# Designing a minibinder against a putative acetyltransferase from Azospirillaceae

Target sequence: MYRSSIRTPPVDAPTPAIRPAATADAEAIRQVHIRSVHAFCAGHYSPEQLIALLGGREAADYRAAMTEWGEHVMVADQAGRVVGFSALYSAEVRAVYVDPVAAKGTGRRLLAEIEDLARGRGAGALSLTSSMNAVGFYEAMGYQRQGPKLMTMACGTQLAAWGMRKALSR

Starting binder: MVYFKNPEEAKREIRKLAERVFLQRRRLKRFAKEYGYPPEVVIRVYENMVRSFRRFASKYLSEEELEEIMEEFESAFKELFFGE

Structure prediction before any mutation:
């Protein structure tokens, strides 16, 4: 993967508001996904793996995830700019992505919001498949490794990952 | 779940899938150019998509029907890929 220099996030970035995503957020979510993956996942996956993950998706696909595929999506709104998102489907965390410019702790807050949503809907536990770079983040949030997994893309390309799980209590 | 009521529905739906595979090539090529991915990465990923499509489609279509669909989109691929 070729990378340009990484911009340092602002030290005093305003605290984002976490809110449900609207369909109008779809392109902003797409851009956060791309920027986050290039900034934080690129050192762990090949260019073939990264483009298989990102390169065929447009705003409409992110919109469909919310409207047709049943994902509950939260965004982090930092002074009118979407800088992160998380997604929940049933009892599975489908995504937590944060723009490099987001205030510290934004990922934690995005995950906490969908955990609260899942808890409120009666889920006793959440599961997820973590990219290699994110395992430490989920462990810090109380998730435990369940075993190695492969994320298989539609084209057959596979990305190494970890299955993880957290029991939810009130 | 993929259930087809009859061979005509199967062919129609598989043509739609072929069109999506063709569009993915365009999307991947543009993405690769914008973000600096090598062109050979696009070719590899697209070839895998085509292989997966053919494997799926062969469960429902004859080889003749599948090649007819592939020839239709192969012409479009040539113009797009080679600039003709």
């Amino acid at each position: 993967m070729y990378r340009s220099s990484i911009r340092t996030p602002p030290v005093d970035a305003p605290t984002p508001a976490i809110r449900p995503a609207a369909t109008a957020d779809a392109e902003a979510i797409r851009q956060v996904h791309i920027r986050s993956v290039h900034a934080f996942c690129a050192g762990h996956y090949s260019p073939e793996q990264l483009i298989a993950l990102l390169g065929g998706r447009e705003a409409a696909d992110y919109r469909a995830a919310m409207t047709e595929w049943g994902e509950h999506v939260m965004v982090a709104d930092q002074a009118g700019r979407v800088v992160g998102f998380s997604a929940l489907y049933s009892a599975e965390v489908r995504a937590v992505y944060v723009d490099p410019v987001a205030a510290k702790g934004t990922g934690r807050r995005l995950l906490a919001e969908i955990e609260d949503l899942a808890r409120g809907r009666g889920a006793g536990a959440l599961s997820l498949t973590s990219s290699m770079n994110a395992v430490g983040f989920y462990e810090a949030m109380g998730y435990q490794r369940q075993g190695p997994k492969l994320m298989t893309m539609a084209c057959g390309t596979q990305l190494a990952a970890w299955g993880m799980r957290k029991a939810l209590s009130r | 779940m993929v259930y087809f009521k009859n061979p005509e529905e199967a062919k129609r739906e598989i043509r739609k899938l072929a069109e999506r595979v063709f569009l993915q090539r365009r999307r991947l090529k543009r993405f690769a150019k914008e973000y600096g991915y090598p062109p050979e990465v696009v070719i590899r990923v697209y070839e895998n998509m085509v292989r997966s499509f053919r494997r799926f489609a062969s469960k429902y279509l004859s080889e003749e029907e599948l090649e007819e669909i592939m020839e239709e989109f192969e012409s479009a691929f040539k113009e797009l890929f080679f600039g003709e």

All structures and outcomes here are computed predictions, and real binding may differ.

## The surface around the target's C155 and I51

Step 1. In the binder's second helix, M49 rests on the target's C155, while S52 only grazes A154 and C155. What does M49H+S52H do?

Prediction: Computed binding goes up. Both histidines pack on the target's C155, and H52 also reaches G156. Binder N48 gains hydrogen bonds to the target's T157 and C155 backbone, although binder Q24 loses its bond to G56. A ring at 52 probably covers surface that serine could hardly reach. Both edits enter the template, the best design so far and the basis for subsequent edits.

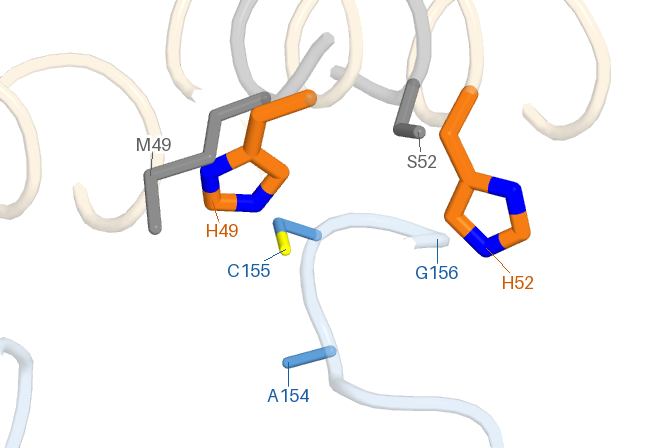
M49H+S52H beside target A154, C155 and G156, with old side chains in gray, new ones in orange and target residues in blue. In every panel, a dashed line is a polar contact in that particular model; only those that persist from model to model count as bonds in the text.

Step 2. Binder L28, in the first helix, lies against the target's I51 and G55. Y37, in the loop that follows, hydrogen-bonds to target H38 and packs on P47, L50 and I51. How does L28R+Y37F fare?

Prediction: The pair is predicted to be strongly deleterious. R28 hydrogen-bonds to the target backbone at I51 and A52 and reaches C155, while F37 keeps its packing but loses the bond to H38. Burying a charge or removing the tyrosine hydroxyl may cost more than the new contacts repay. The template is unchanged.

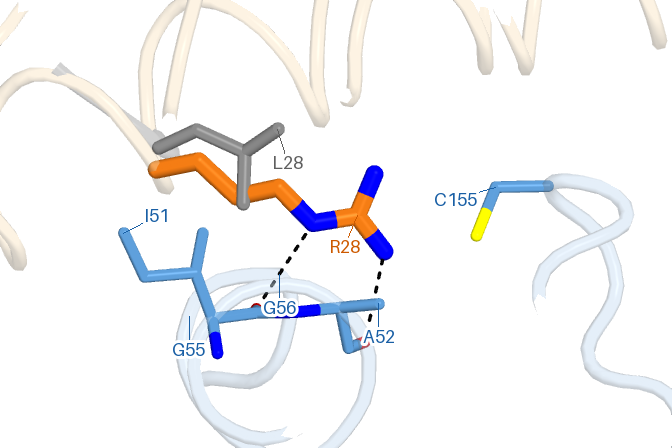
L28R with target I51, A52, G55, G56 and C155.

Step 3. Binder Q24, in the first helix, packs on the target's G56, and N48, in the second, hydrogen-bonds to C155 and T157. What follows from Q24K+N48D?

Prediction: Computed binding falls sharply, so neither edit is kept. K24 hardly meets the target's G56, and D48 touches C155 with its hydrogen bonds gone. Unlike asparagine, aspartate has no side-chain donor to offer, which may explain part of the loss.

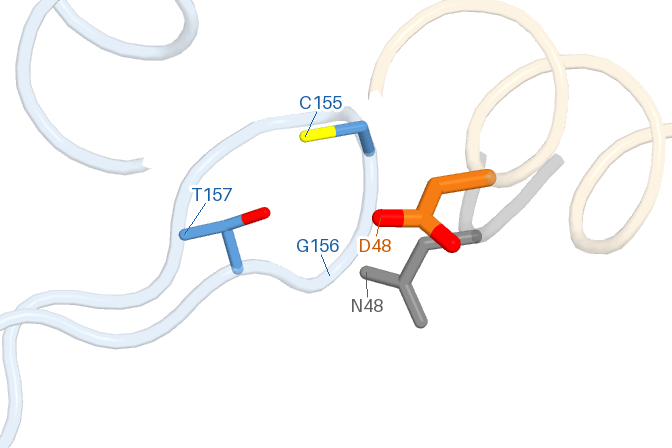
N48D near target C155, G156 and T157.

## The face along the target's helices

Step 4. F31, in the binder's first helix, covers the target's I34, I51, L54 and G55. R44, in its second, forms a salt bridge with target E48. What is the effect of F31V+R44Q?

Prediction: These edits are predicted to impair binding severely, and the binder has no reliable placement, so its contacts cannot be read. Valine probably underfills the hydrophobic patch, and glutamine lacks the charge for a salt bridge. The template stays.

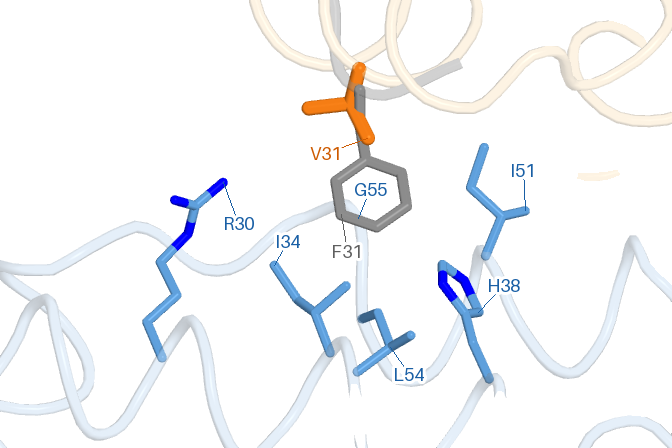
F31V, overlaid on the template's pose, with target I34, I51, L54 and G55.

Step 5. Binder Y35, in the first helix, leans on the target's I34 and H38, and V41, in the second, on P47 and E48. Where does Y35M+V41I lead?

Prediction: Computed binding drops steeply, the docking becomes uncertain, and the pair is discarded. Methionine lacks a flat ring to lay against the target, and isoleucine may crowd P47.

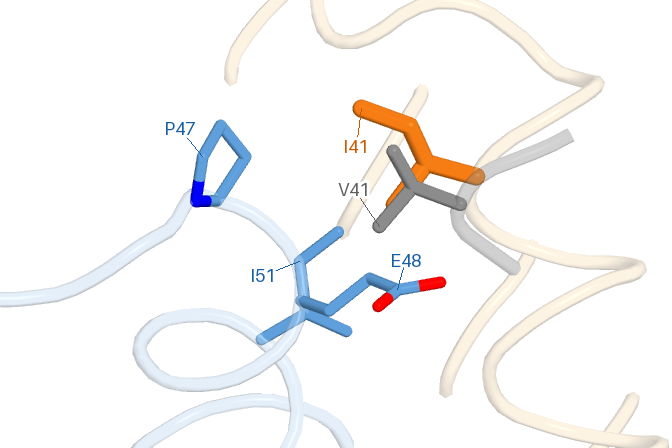
V41I beside target P47, E48 and I51.

Step 6. R27, in the binder's first helix, hydrogen-bonds to the target's G56 backbone and forms salt bridges with E58 and D61. Its neighbor L28 packs on target I51 and G55. How about R27D+L28I?

Prediction: The combination is predicted to be highly deleterious and is set aside, with no dependable pose found. Aspartate would bring negative charge to an acidic patch, making repulsion a plausible cause, though isoleucine's different branching could contribute.

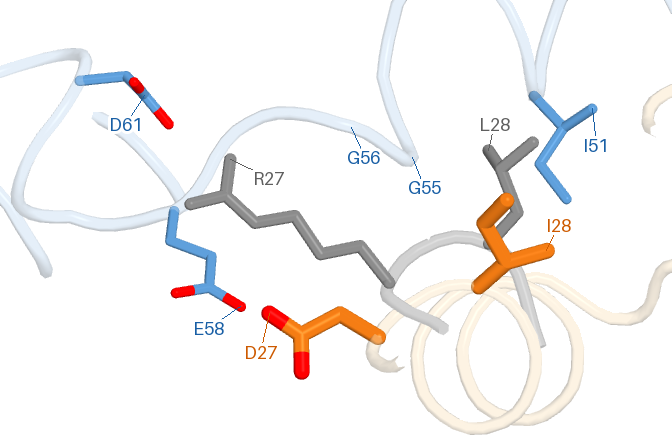
R27D+L28I, superimposed on the template's pose, with target I51, G55, G56, E58 and D61.

Step 7. Binder Y35 contacts the target's I34 and H38, whereas V42, in the second helix, merely brushes I51. What happens with Y35F+V42L?

Prediction: Computed binding goes far down, and no convincing complex emerges. The template's contacts do not explain so large a loss from such conservative edits. The hydroxyl may matter, or leucine may disturb the binder's own packing. Neither edit is retained.

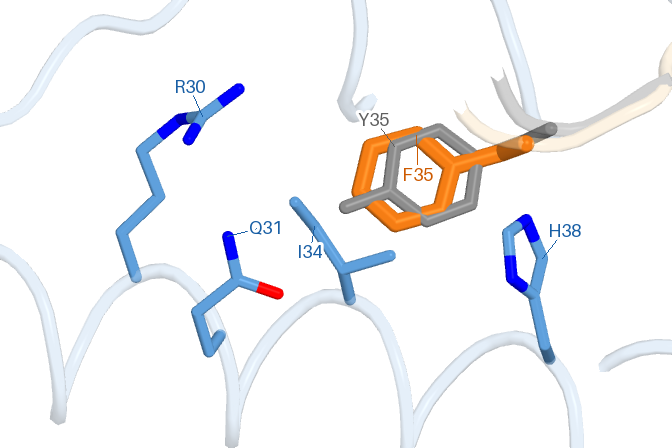
Y35F among target R30, Q31, I34 and H38.

Step 8. Binder L28 sits on the target's I51 and G55, and Y35 on I34 and H38. What if the aliphatic and aromatic side chains trade places, in L28F+Y35L?

Prediction: The exchange is predicted to impair binding greatly and leaves the binder's position unresolved. Each site probably needs a particular shape as well as hydrophobicity. The template holds.

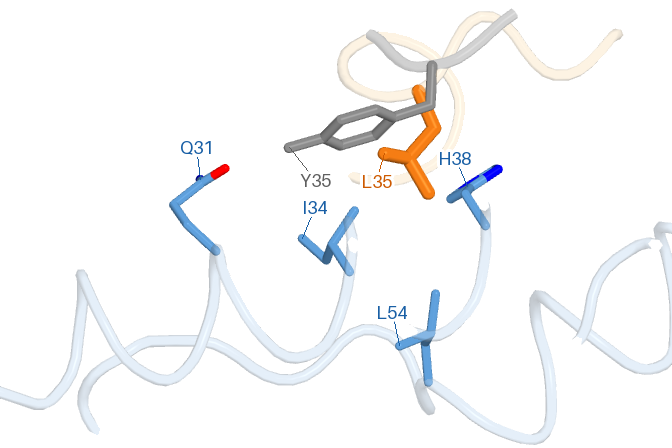
Y35L with target Q31, I34, H38 and L54.

Step 9. Binder Q24 touches the target's G56, and F31 spans I34, I51, L54 and G55. What does Q24K+F31K bring?

Prediction: A large fall in computed binding, with no trustworthy pose, rules out the pair. Lysine at 31 would press a charge against nonpolar surface, a likely penalty, but Q24K also appears in the loss at step 3 and may share the blame.

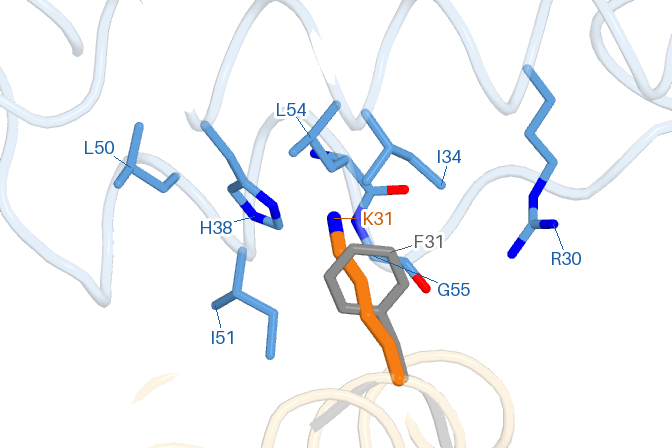
F31K, placed on the template's pose, with target I34, L50, I51, L54 and G55.

Step 10. Binder F31 and Y35 both touch the target's I34, with F31 extending to I51, L54 and G55, and Y35 to H38. How does the interface respond to F31L+Y35K?

Prediction: The edits are predicted to be severely deleterious and are dropped. The binder cannot be placed with confidence, perhaps because removing both rings leaves the target's I34 poorly covered.

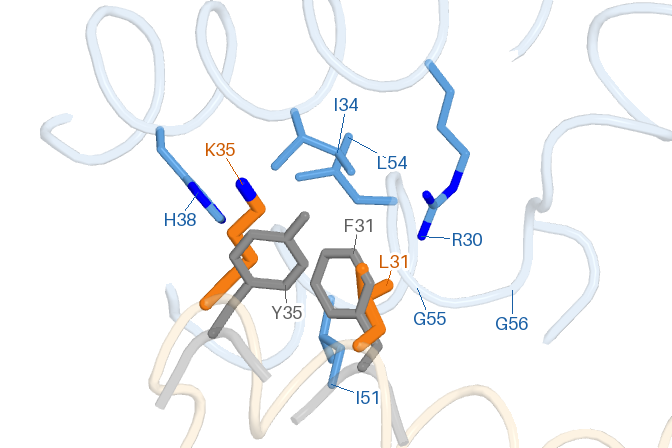
F31L+Y35K, overlaid on the template's pose, with target I34, H38, I51 and L54.

## The target's P47 and E48 and the neighboring patches

Step 11. Binder V41 packs on the target's P47 and E48, and R44 pairs with the charge of E48. What comes of V41G+R44Q?

Prediction: Computed binding goes down, though less drastically, and the template stands. G41 makes only glancing contact with target E48 and I51, while Q44 still touches E48 without a salt bridge. Lost charge pairing, lost packing and glycine's tendency to loosen helices could all contribute.

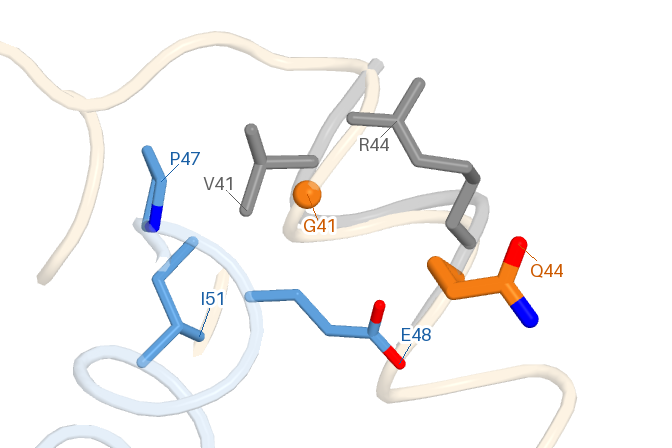
V41G+R44Q beside target P47, E48 and I51.

Step 12. Binder F31 covers the patch around the target's I51 and L54, while Y37 packs on P47, L50 and I51 and bonds to H38. What does F31L+Y37Q do?

Prediction: This pair is predicted to impair binding heavily, yields no credible docking, and is not kept. Both rings border the target's I51, and smaller side chains probably cannot reproduce their fit.

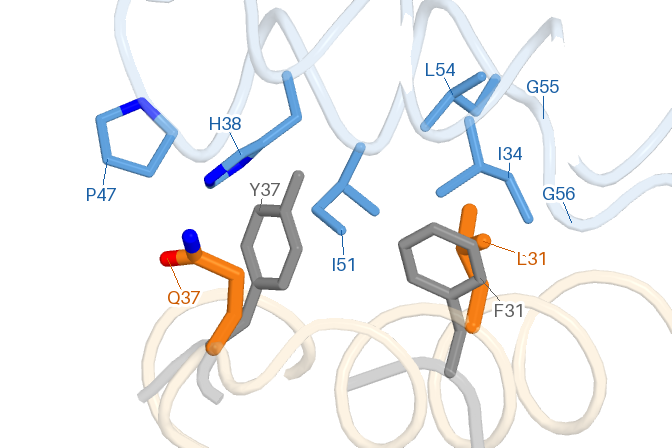
F31L+Y37Q with target I34, H38, P47, I51 and L54.

Step 13. Binder F31 lies on the target's I34, I51, L54 and G55, and H52 on C155 and G156. How does F31W+H52I compare?

Prediction: Computed binding is much weaker and the pose is uncertain, so the template remains. Tryptophan may be too large for a site that suits phenylalanine, although losing the histidine could also be responsible.

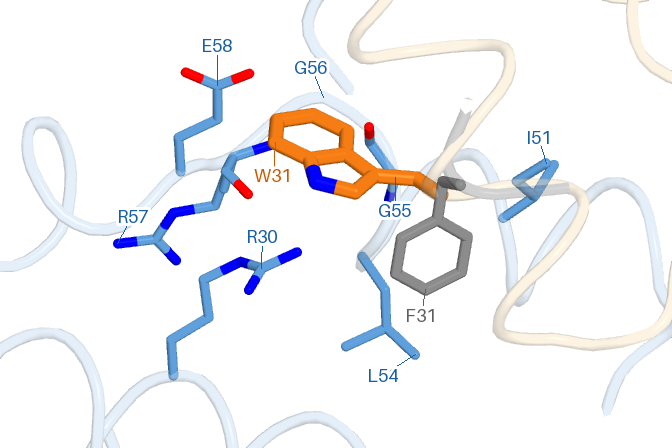
F31W, superimposed on the template's pose, with target R30, I51, L54, G55 and G56.

Step 14. L23, in the binder's first helix, has no lasting target contact, while V41 touches the target's P47 and E48. What is the result of L23I+V41A?

Prediction: The pair is predicted to be beneficial, and both edits join the template. I23 still makes no steady contact, and A41 touches only target P47. Binder P38 now packs on P47 too, and V45 on the target's A52 and C155. Alanine may let the helix settle closer while supporting it better than glycine, though an indirect effect of I23 cannot be excluded.

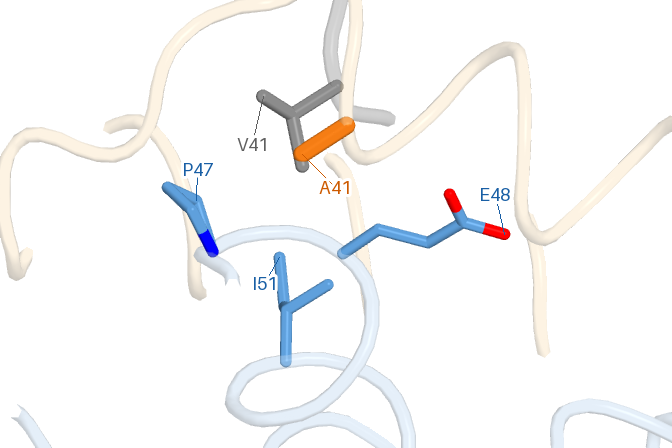
V41A beside target P47, E48 and I51.

Step 15. Binder R27 engages the target's G56, E58 and D61, and Y35 rests on I34 and H38. What follows from R27L+Y35A?

Prediction: Computed binding declines sharply, without a reliable pose, and the template is retained. Leucine cannot form salt bridges and alanine offers little packing surface, so either loss could be the cause.

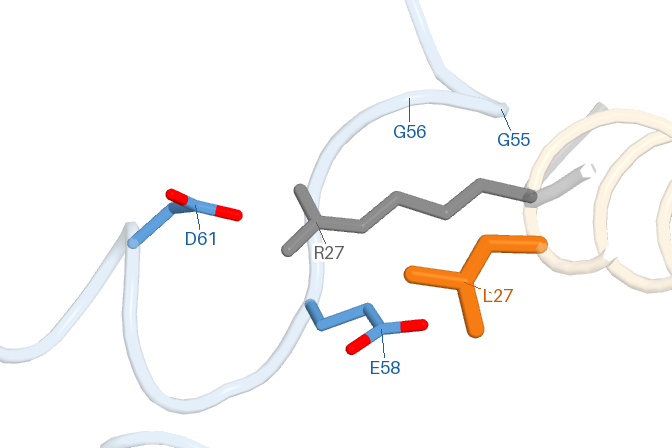
R27L, placed on the template's pose, with target G55, G56, E58 and D61.

## What this target wants from a binder

The best design comes from step 14 and carries L23I+V41A+M49H+S52H. It is predicted to bind far better than the starting binder, with a confidently modelled interface.

Final sequence: MVYFKNPEEAKREIRKLAERVFIQRRRLKRFAKEYGYPPEAVIRVYENHVRHFRRFASKYLSEEELEEIMEEFESAFKELFFGE

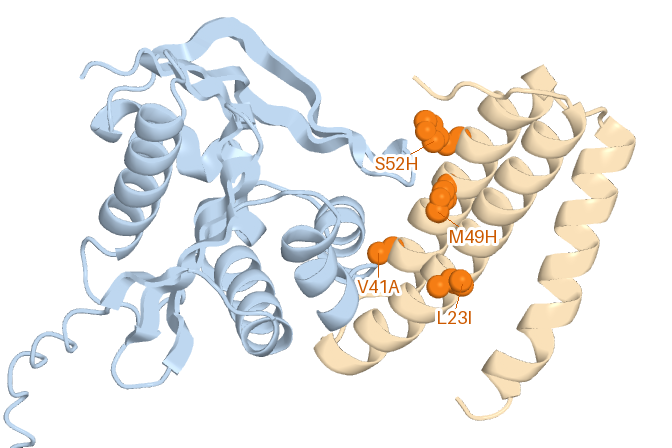
The whole final complex, with the target in pale blue, the binder in pale orange and side chains that differ from the start as orange spheres.

Because every step pairs two edits, preferences at single positions are inferences. The predictions favor a hydrophobic center of binder L28, F31, Y35 and Y37 over the target's I34, H38, L50, I51, L54 and G55. Shape appears to matter: leucine at 28, phenylalanine at 31 and tyrosines at 35 and 37, the latter hydrogen-bonding to target H38.

Around this center, they favor complementary polar groups. Binder R27 pairs with target E58 and D61, binder R30 with E58, and binder R44 with E48. The binder's neutral amides supply hydrogen bonds, Q24 to the target's G56 backbone and N48 to its E48 and T157. Along the second helix, the favored arrangement is a small alanine at 41 against target P47, with V45, H49 and H52 gathered around target C155.

The predictions argue against putting charges in the hydrophobic center, resizing its rings, removing the arginines that face acidic target residues, or placing aspartate at binder position 27 or 48.